Researcher: The target is a gammaproteobacterial S-(hydroxymethyl)glutathione synthase: MISGSCLCGAVKFTIKNQPKKFYRCHCSLCRRQSGVGHNLATIVKVEDFDWQTSKELISSWKKESGYRNDFCKKCGSTVPNILRGQPYVWLPLGLLNENIKADCCGDFCTDDSMVWDCVRSANSNKKAVSSLFDLLVMLNVEQAKLE

The starting binder is a nanobody: DVQLVESGGGLVQAGGSLRVSCAASGRTSSIRVMGWFRQAPGKEREFVAAIYKSFDYPYYADSVKGRFTISRDSAKNTVYLQMNSLKPEDTAVYYCAASLGSDSSTIRLPSSYNYWGQGTQVTVSS

A model of the two together, with the target as the first chain:
């Protein structure tokens, strides 16, 4: 069991298992949301996620396109959010309290990368990931179907 | 411990609607899932719907999809089951249940639930 929190500690959560993989997205929305050259996140199943504090301290902002930012009302930290209509939770890895070993499974939207952000993995893609299911397989959250 | 109290059952004509409620009290912070099961006379208790507390994510039995909606009020520790387009085969005692943790593969099993309410009768006449 792994714990995480926002900057001020008012929003707390746990996840059942240590994440093994993470990804980065370099699109302009992710850069502006994080304030750095990319986001850095993983995804967990909703059944493996638990809030340890009231969700009343969480506020949401959403674009018409479906992009969302859930954040702590007190300190502004981005906190985990559910992926729309899907039983999966998006989790910024920097919120985790424990130092975990995890590997980058891919970088996406590198066409939008800033030149000063030199972080790349072997699996770098100019475009967004093709589907949520493909990303879940890359993150070891789901298994690929045999073809 | 956790106590679960159902309310809202009754008699309704086929095609009608009914809403049942389940209020949880006691040590509710450890609850991960709340659900509804039903039992008709002479039958085993069967899964109806469940909701994960973390993001209110619902699961439904195939027989009720599109007709029933499970929801939760976190401030009141209460789960609801809105039942629309009711059929005589929906007639049963409806039980509220709570689990300290279940994955999606076991959420439909009564054995995965730690706490049970007393049940509320729902009767659908033709």
């Amino acid at each position: 069991m792994i714990s995480g929190s926002c900057l001020c500690g008012a929003v707390k959560f746990t996840i059942k298992n240590q994440p093994k993989k993470f990804y980065r997205c370099h699109c302009s929305l992710c850069r502006r949301q994080s304030g750095v050259g990319h986001n850095l996140a993983t995804i967990v199943k909703v059944e493996d996620f638990d809030w340890q504090t009231s969700k009343e301290l969480i506020s949401s902002w959403k674009k018409e396109s479906g992009y969302r930012n859930d954040f702590c009302k007190k300190c502004g930290s981005t906190v985990p959010n559910i992926l729309r209509g899907q039983p999966y939770v998006w989790l910024p890895l920097g919120l985790l309290n424990e130092n975990i070993k995890a590997d980058c499974c891919g970088d996406f939207c590198t066409d939008d990368s800033m030149v000063w952000d030199c972080v790349r993995s072997a699996n770098s893609n100019k475009k967004a990931v093709s589907s949520l299911f493909d990303l879940l397989v890359m993150l070891n959250v789901e298994q690929a179907k045999l073809e | 411990d956790v106590q679960l109290v159902e309310s809202g059952g009754g008699l309704v004509q086929a095609g009608g609607s009914l809403r049942v409620s389940c209020a949880a009290s006691g040590r509710t912070s450890s609850i991960r899932v709340m659900g509804w099961f039903r039992q008709a006379p002479g039958k085993e208790r069967e899964f109806v719907a469940a909701i994960y507390k973390s993001f209110d994510y619902p699961y439904y039995a195939d027989s009720v999809k599109g007709r029933f909606t499970i929801s939760r009020d976190s401030a009141k520790n209460t789960v609801y089951l809105q039942m629309n387009s009711l059929k005589p085969e929906d007639t049963a005692v409806y039980y509220c249940a709570a689990s300290l943790g279940s994955d999606s593969s076991t959420i439909r099993l009564p054995s995965s639930y730690n706490y049970w309410g007393q049940g509320t009768q729902v009767t659908v006449s033709s």

Where do they meet?

Modeller: All structures and binding effects here are computed rather than measured, and numbering is sequential along each chain, not by an antibody scheme. In the binder's CDR2, Phe55 lies against target Val46, Phe49, Trp51, Asn81, Ile82 and Val89, with Tyr57 on an adjoining patch. Binder Lys53 and Ser54 make backbone hydrogen bonds to the target, while Asp103 and Ser104 in CDR3 meet target Glu47. Each mutant is compared with the reference, the best design so far.

Researcher: What does D103K do?

Modeller: It is predicted to strengthen binding and becomes the reference. Asp103 puts a negative charge beside target Glu47. Lysine keeps the packing and presumably relieves the repulsion, though no salt bridge appears. Binder Tyr52 also gains contact with target Val46.

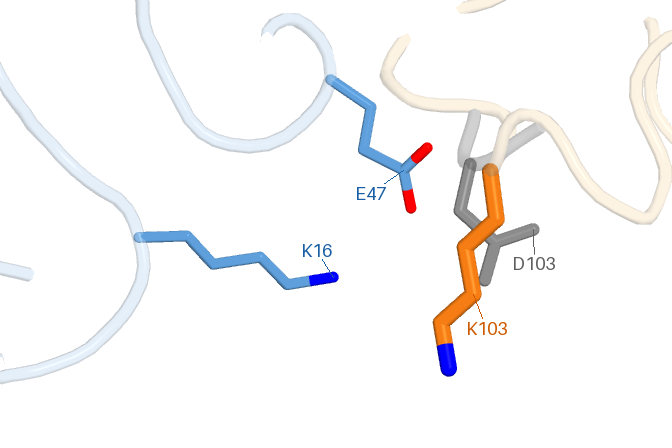
D103K near target Lys16 and Glu47, with the old side chain gray, the new one orange and target residues blue. Dashes in these pictures mark polar contacts in a single prediction; a bond that most other predictions lack is treated as absent in the text.

Researcher: And T106I, also in CDR3?

Modeller: It underperforms in silico, so threonine stays. Thr106 has no stable target contact, and isoleucine only grazes target Lys145. Other contacts form, including binder Tyr59 with target Leu146, but binder Ser104 loses its hydrogen bonds to target Glu47, which may outweigh the gains.

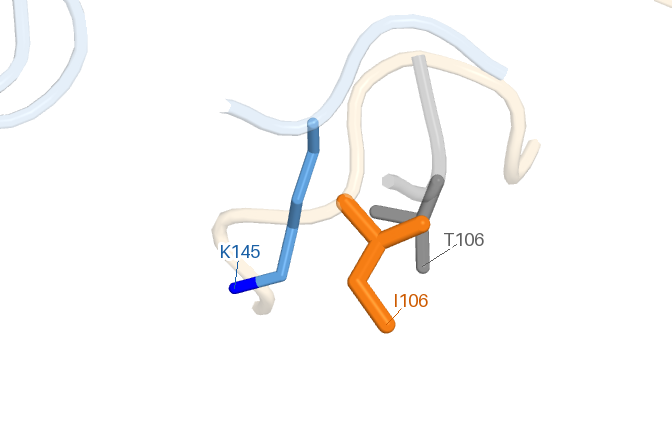
T106I with target Lys145.

Researcher: What about Y57V in CDR2?

Modeller: The modelled interaction gets weaker, and tyrosine is kept. Its ring covers target Ile82, Gln86 and Pro87. Valine holds Pro87 and picks up Val46, but seems too short to span the rest.

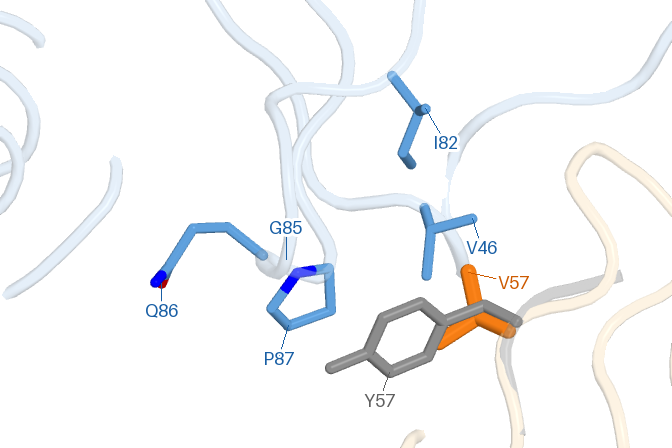
Y57V with target Val46, Ile82, Gln86 and Pro87.

Researcher: How does F55M compare?

Modeller: It ranks worse and is dropped. Methionine touches the same target residues as phenylalanine, so the contacts alone don't explain it. A rigid, flat ring may fill this largely hydrophobic site better than a flexible chain.

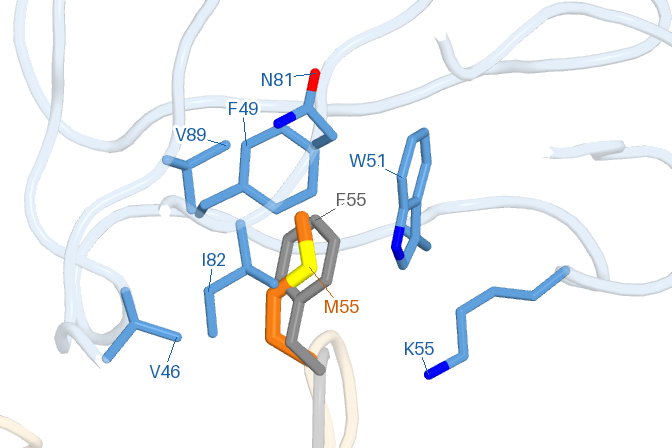
F55M among target Val46, Phe49, Trp51, Asn81, Ile82 and Val89.

Researcher: What happens with Y57A?

Modeller: The calculation strongly disfavors it, and the reference stands. No reliable pose emerges, so there are no new contacts to read. A methyl group probably cannot replace the ring's packing on target Ile82, Gln86 and Pro87.

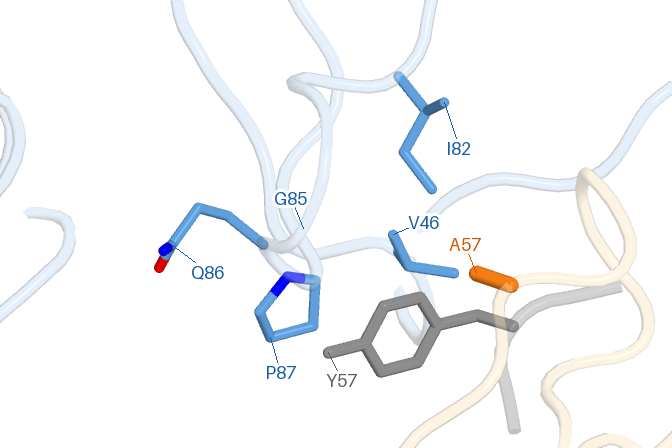
Y57A with target Ile82, Gln86 and Pro87.

Researcher: And Y59L, further along CDR2?

Modeller: This substitution is predicted to weaken binding and is not kept. Tyr59 only brushes target Val46 and Pro87. Leucine rests on target Leu146 instead, and binder Arg108 hydrogen-bonds to that residue's backbone. The likely cost lies elsewhere: binder Phe55 leaves target Val46, and binder Ser104 loses its bonds to target Glu47.

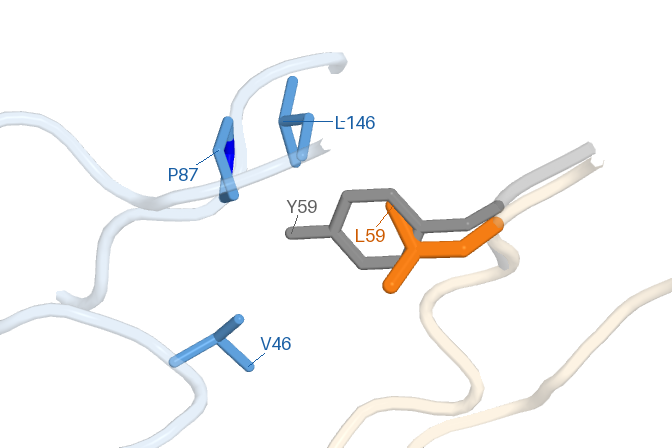
Y59L with target Val46, Pro87 and Leu146.

Researcher: What does S54F give?

Modeller: It ranks far worse, so serine remains. Ser54 sits against target Phe49 and makes backbone hydrogen bonds with target Trp51 and Lys55. With phenylalanine the binder cannot be placed with confidence, perhaps because a ring prevents such a close approach.

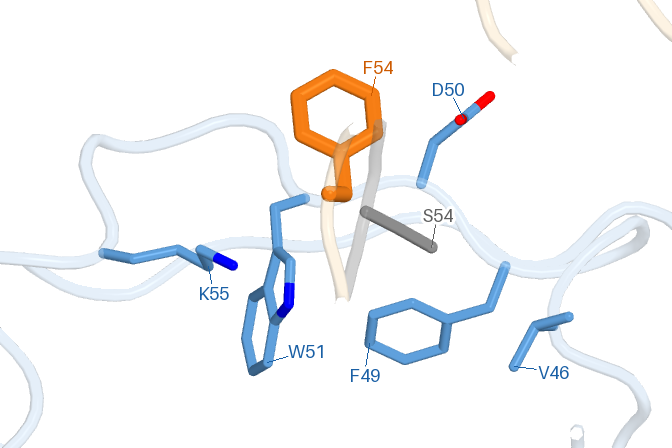
S54F with target Phe49, Trp51 and Lys55.

Researcher: How about Y59R?

Modeller: It underperforms badly in silico and is set aside. Tyrosine's light contact with target Val46 and Pro87 gives way to an uncertain pose. Since leucine also falls short, the aromatic ring may matter more than those contacts suggest.

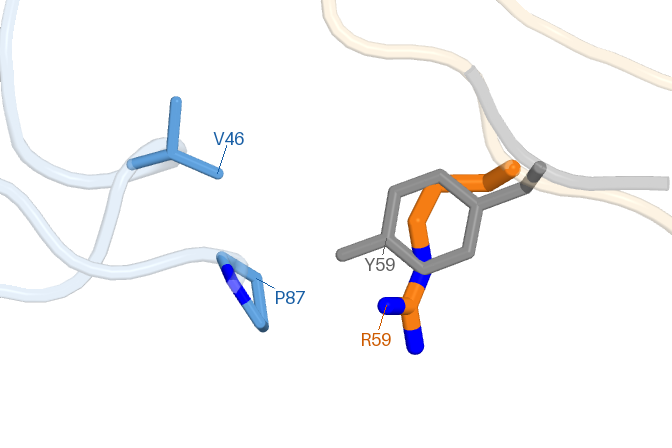
Y59R with target Val46 and Pro87.

Researcher: And S54T?

Modeller: The modelled interaction gets much weaker, leaving the reference unchanged. Threonine keeps the hydroxyl and adds just a methyl, yet yields no dependable pose. I infer that serine has very little spare room beside target Phe49 and Trp51.

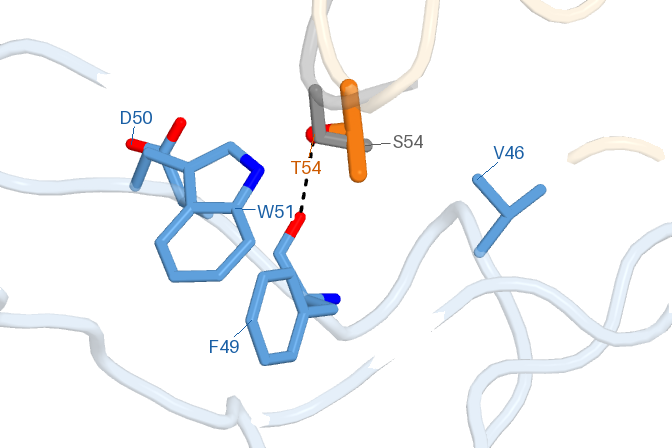
S54T with target Phe49, Asp50 and Trp51.

Researcher: What is the effect of Y52D in CDR2?

Modeller: It is disfavored by the calculation, and Tyr52 stays. The ring lies on target Val46 and Glu47, whereas aspartate only skims Glu47 and brings an acid toward an acid. Binder Arg32 and Ser54 gain hydrogen bonds to the target backbone, but Ser54 stops packing on target Phe49. The new bonds apparently don't repay the lost packing.

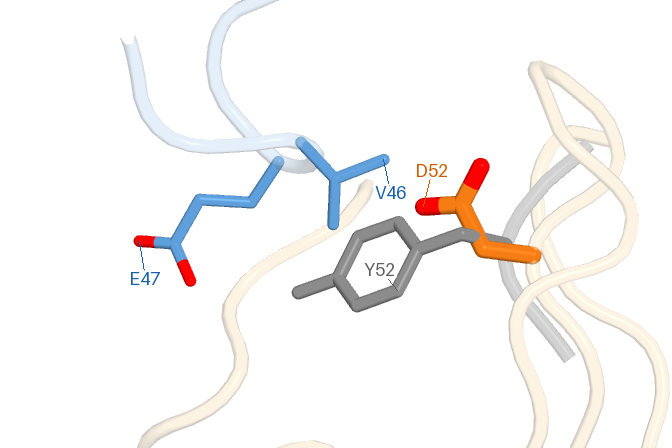
Y52D with target Val46 and Glu47.

Researcher: How does Y57N fare?

Modeller: It is predicted to weaken binding greatly and is discarded. No trustworthy pose replaces tyrosine's on target Ile82, Gln86 and Pro87. The patch seems to need a broad nonpolar face, which valine partly supplies and alanine and asparagine lack.

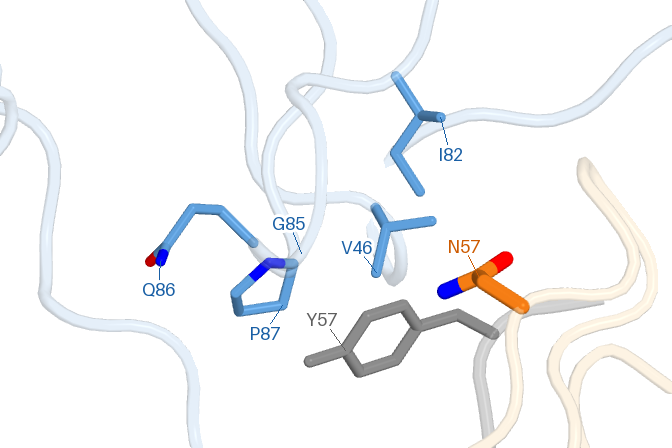
Y57N with target Ile82, Gln86 and Pro87.

Researcher: What about I107L in CDR3?

Modeller: It outperforms the reference in silico and replaces it, with D103K retained. Ile107 makes no lasting target contact, while leucine lightly touches target Leu146. Moving the branch outward may help these hydrophobic side chains meet, though so faint a contact is thin evidence.

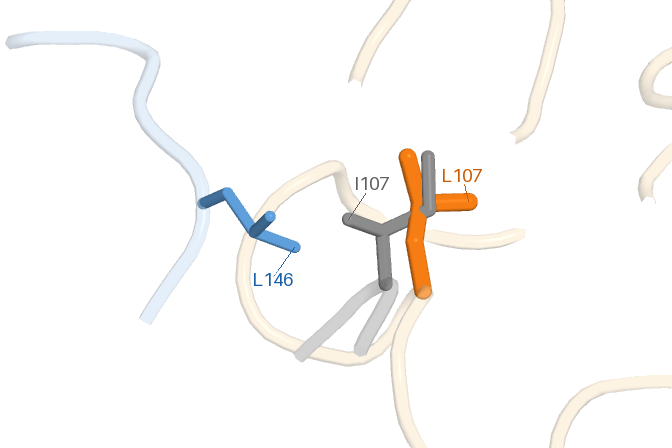
I107L with target Leu146.

Researcher: And S111E, in the same loop?

Modeller: It ranks far worse and is not carried forward. Neither serine nor glutamate has a steady target contact. Binder Phe55 loses target Val46, and binder Ser104 loses its backbone bond to target Glu47. The effect looks indirect, perhaps through loop shape or the added charge, but its size is unexplained.

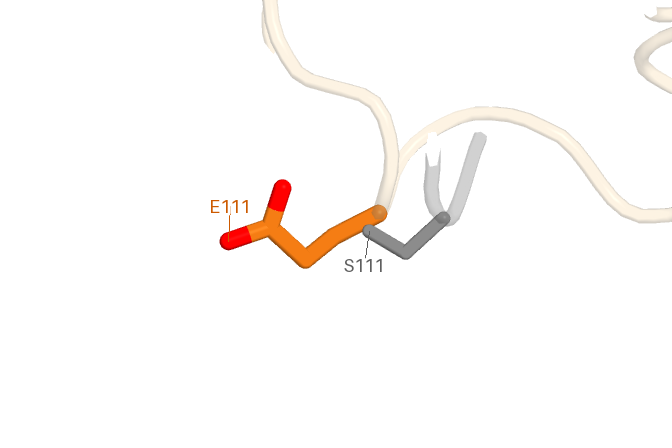
S111E, with no target residue close enough to be drawn.

Researcher: What does Y113W do in CDR3?

Modeller: The modelled interaction gets much stronger, making this the reference. Neither ring contacts the target consistently. Binder Tyr59 gains a hydrogen bond to the backbone of target Ala144, while binder Phe55 loses target Val46. The larger ring might brace the binder's loops, but the contacts don't establish that.

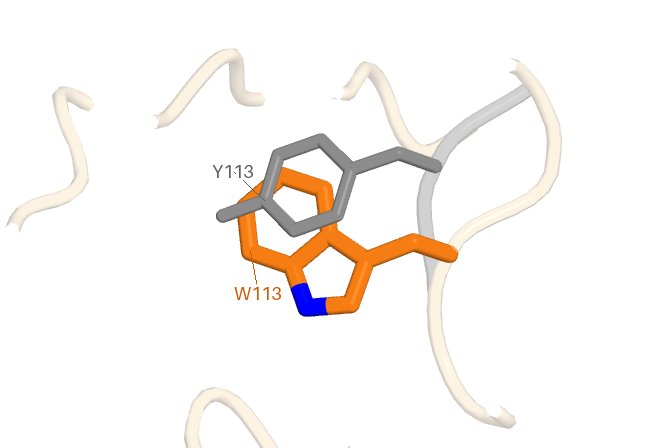
Y113W, with no target residue close enough to be drawn.

Researcher: And S54D?

Modeller: It is heavily disfavored by the calculation, so Ser54 stays. Aspartate bonds to the backbone of target Trp51, but gives up serine's contacts with target Phe49 and Lys55 and puts its charge beside target Asp50. Binder Arg32 gains hydrogen bonds to the target backbone, yet binder Phe47 and Tyr59 lose target Leu146, and Tyr59's bond to target Ala144 goes too. Repulsion may contribute, but extra bulk is what all three replacements for serine share.

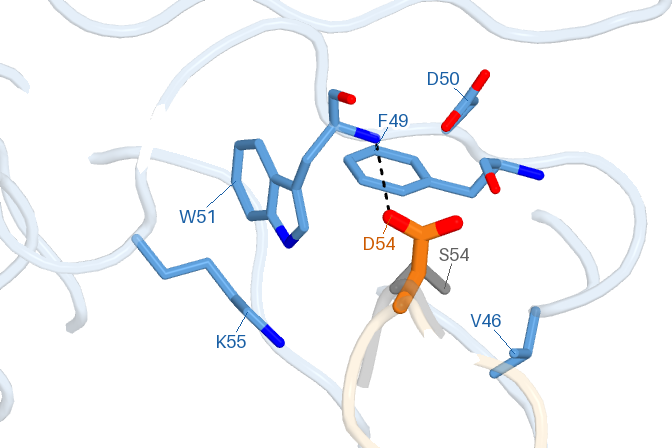
S54D with target Phe49, Asp50, Trp51 and Lys55.

Researcher: Which design is best overall?

Modeller: D103K+I107L+Y113W, which ranks far better than the start and has a confidently predicted interface: DVQLVESGGGLVQAGGSLRVSCAASGRTSSIRVMGWFRQAPGKEREFVAAIYKSFDYPYYADSVKGRFTISRDSAKNTVYLQMNSLKPEDTAVYYCAASLGSKSSTLRLPSSWNYWGQGTQVTVSS

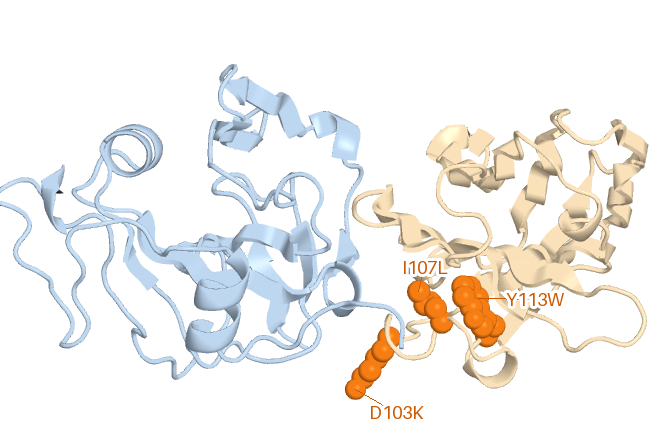
The final complex, with the target pale blue, the binder pale orange and side chains that differ from the start as orange spheres.

Researcher: So what does this target want from a binder?

Modeller: The predictions favor an aromatic CDR2. Binder Phe55 sits among target Phe49, Trp51, Ile82 and Val89, Tyr57 covers target Ile82, Gln86 and Pro87, and Tyr52 lies on target Val46 and Glu47. Between Tyr52 and Phe55, the small Ser54 allows close backbone hydrogen bonding.

Near target Glu47, they favor lysine over aspartate at binder position 103, with Ser104's hydrogen bonds intact. At the target's C-terminal end, binder Phe47, Tyr59, Leu107 and Arg108 gather around Leu146, and Tyr59 bonds to the Ala144 backbone. Tryptophan is favored at binder position 113, apparently indirectly.

They argue against swapping the CDR2 rings for smaller, flexible or charged side chains, enlarging Ser54, placing acids near target Glu47 or Asp50, and putting isoleucine at binder position 106 or glutamate at 111.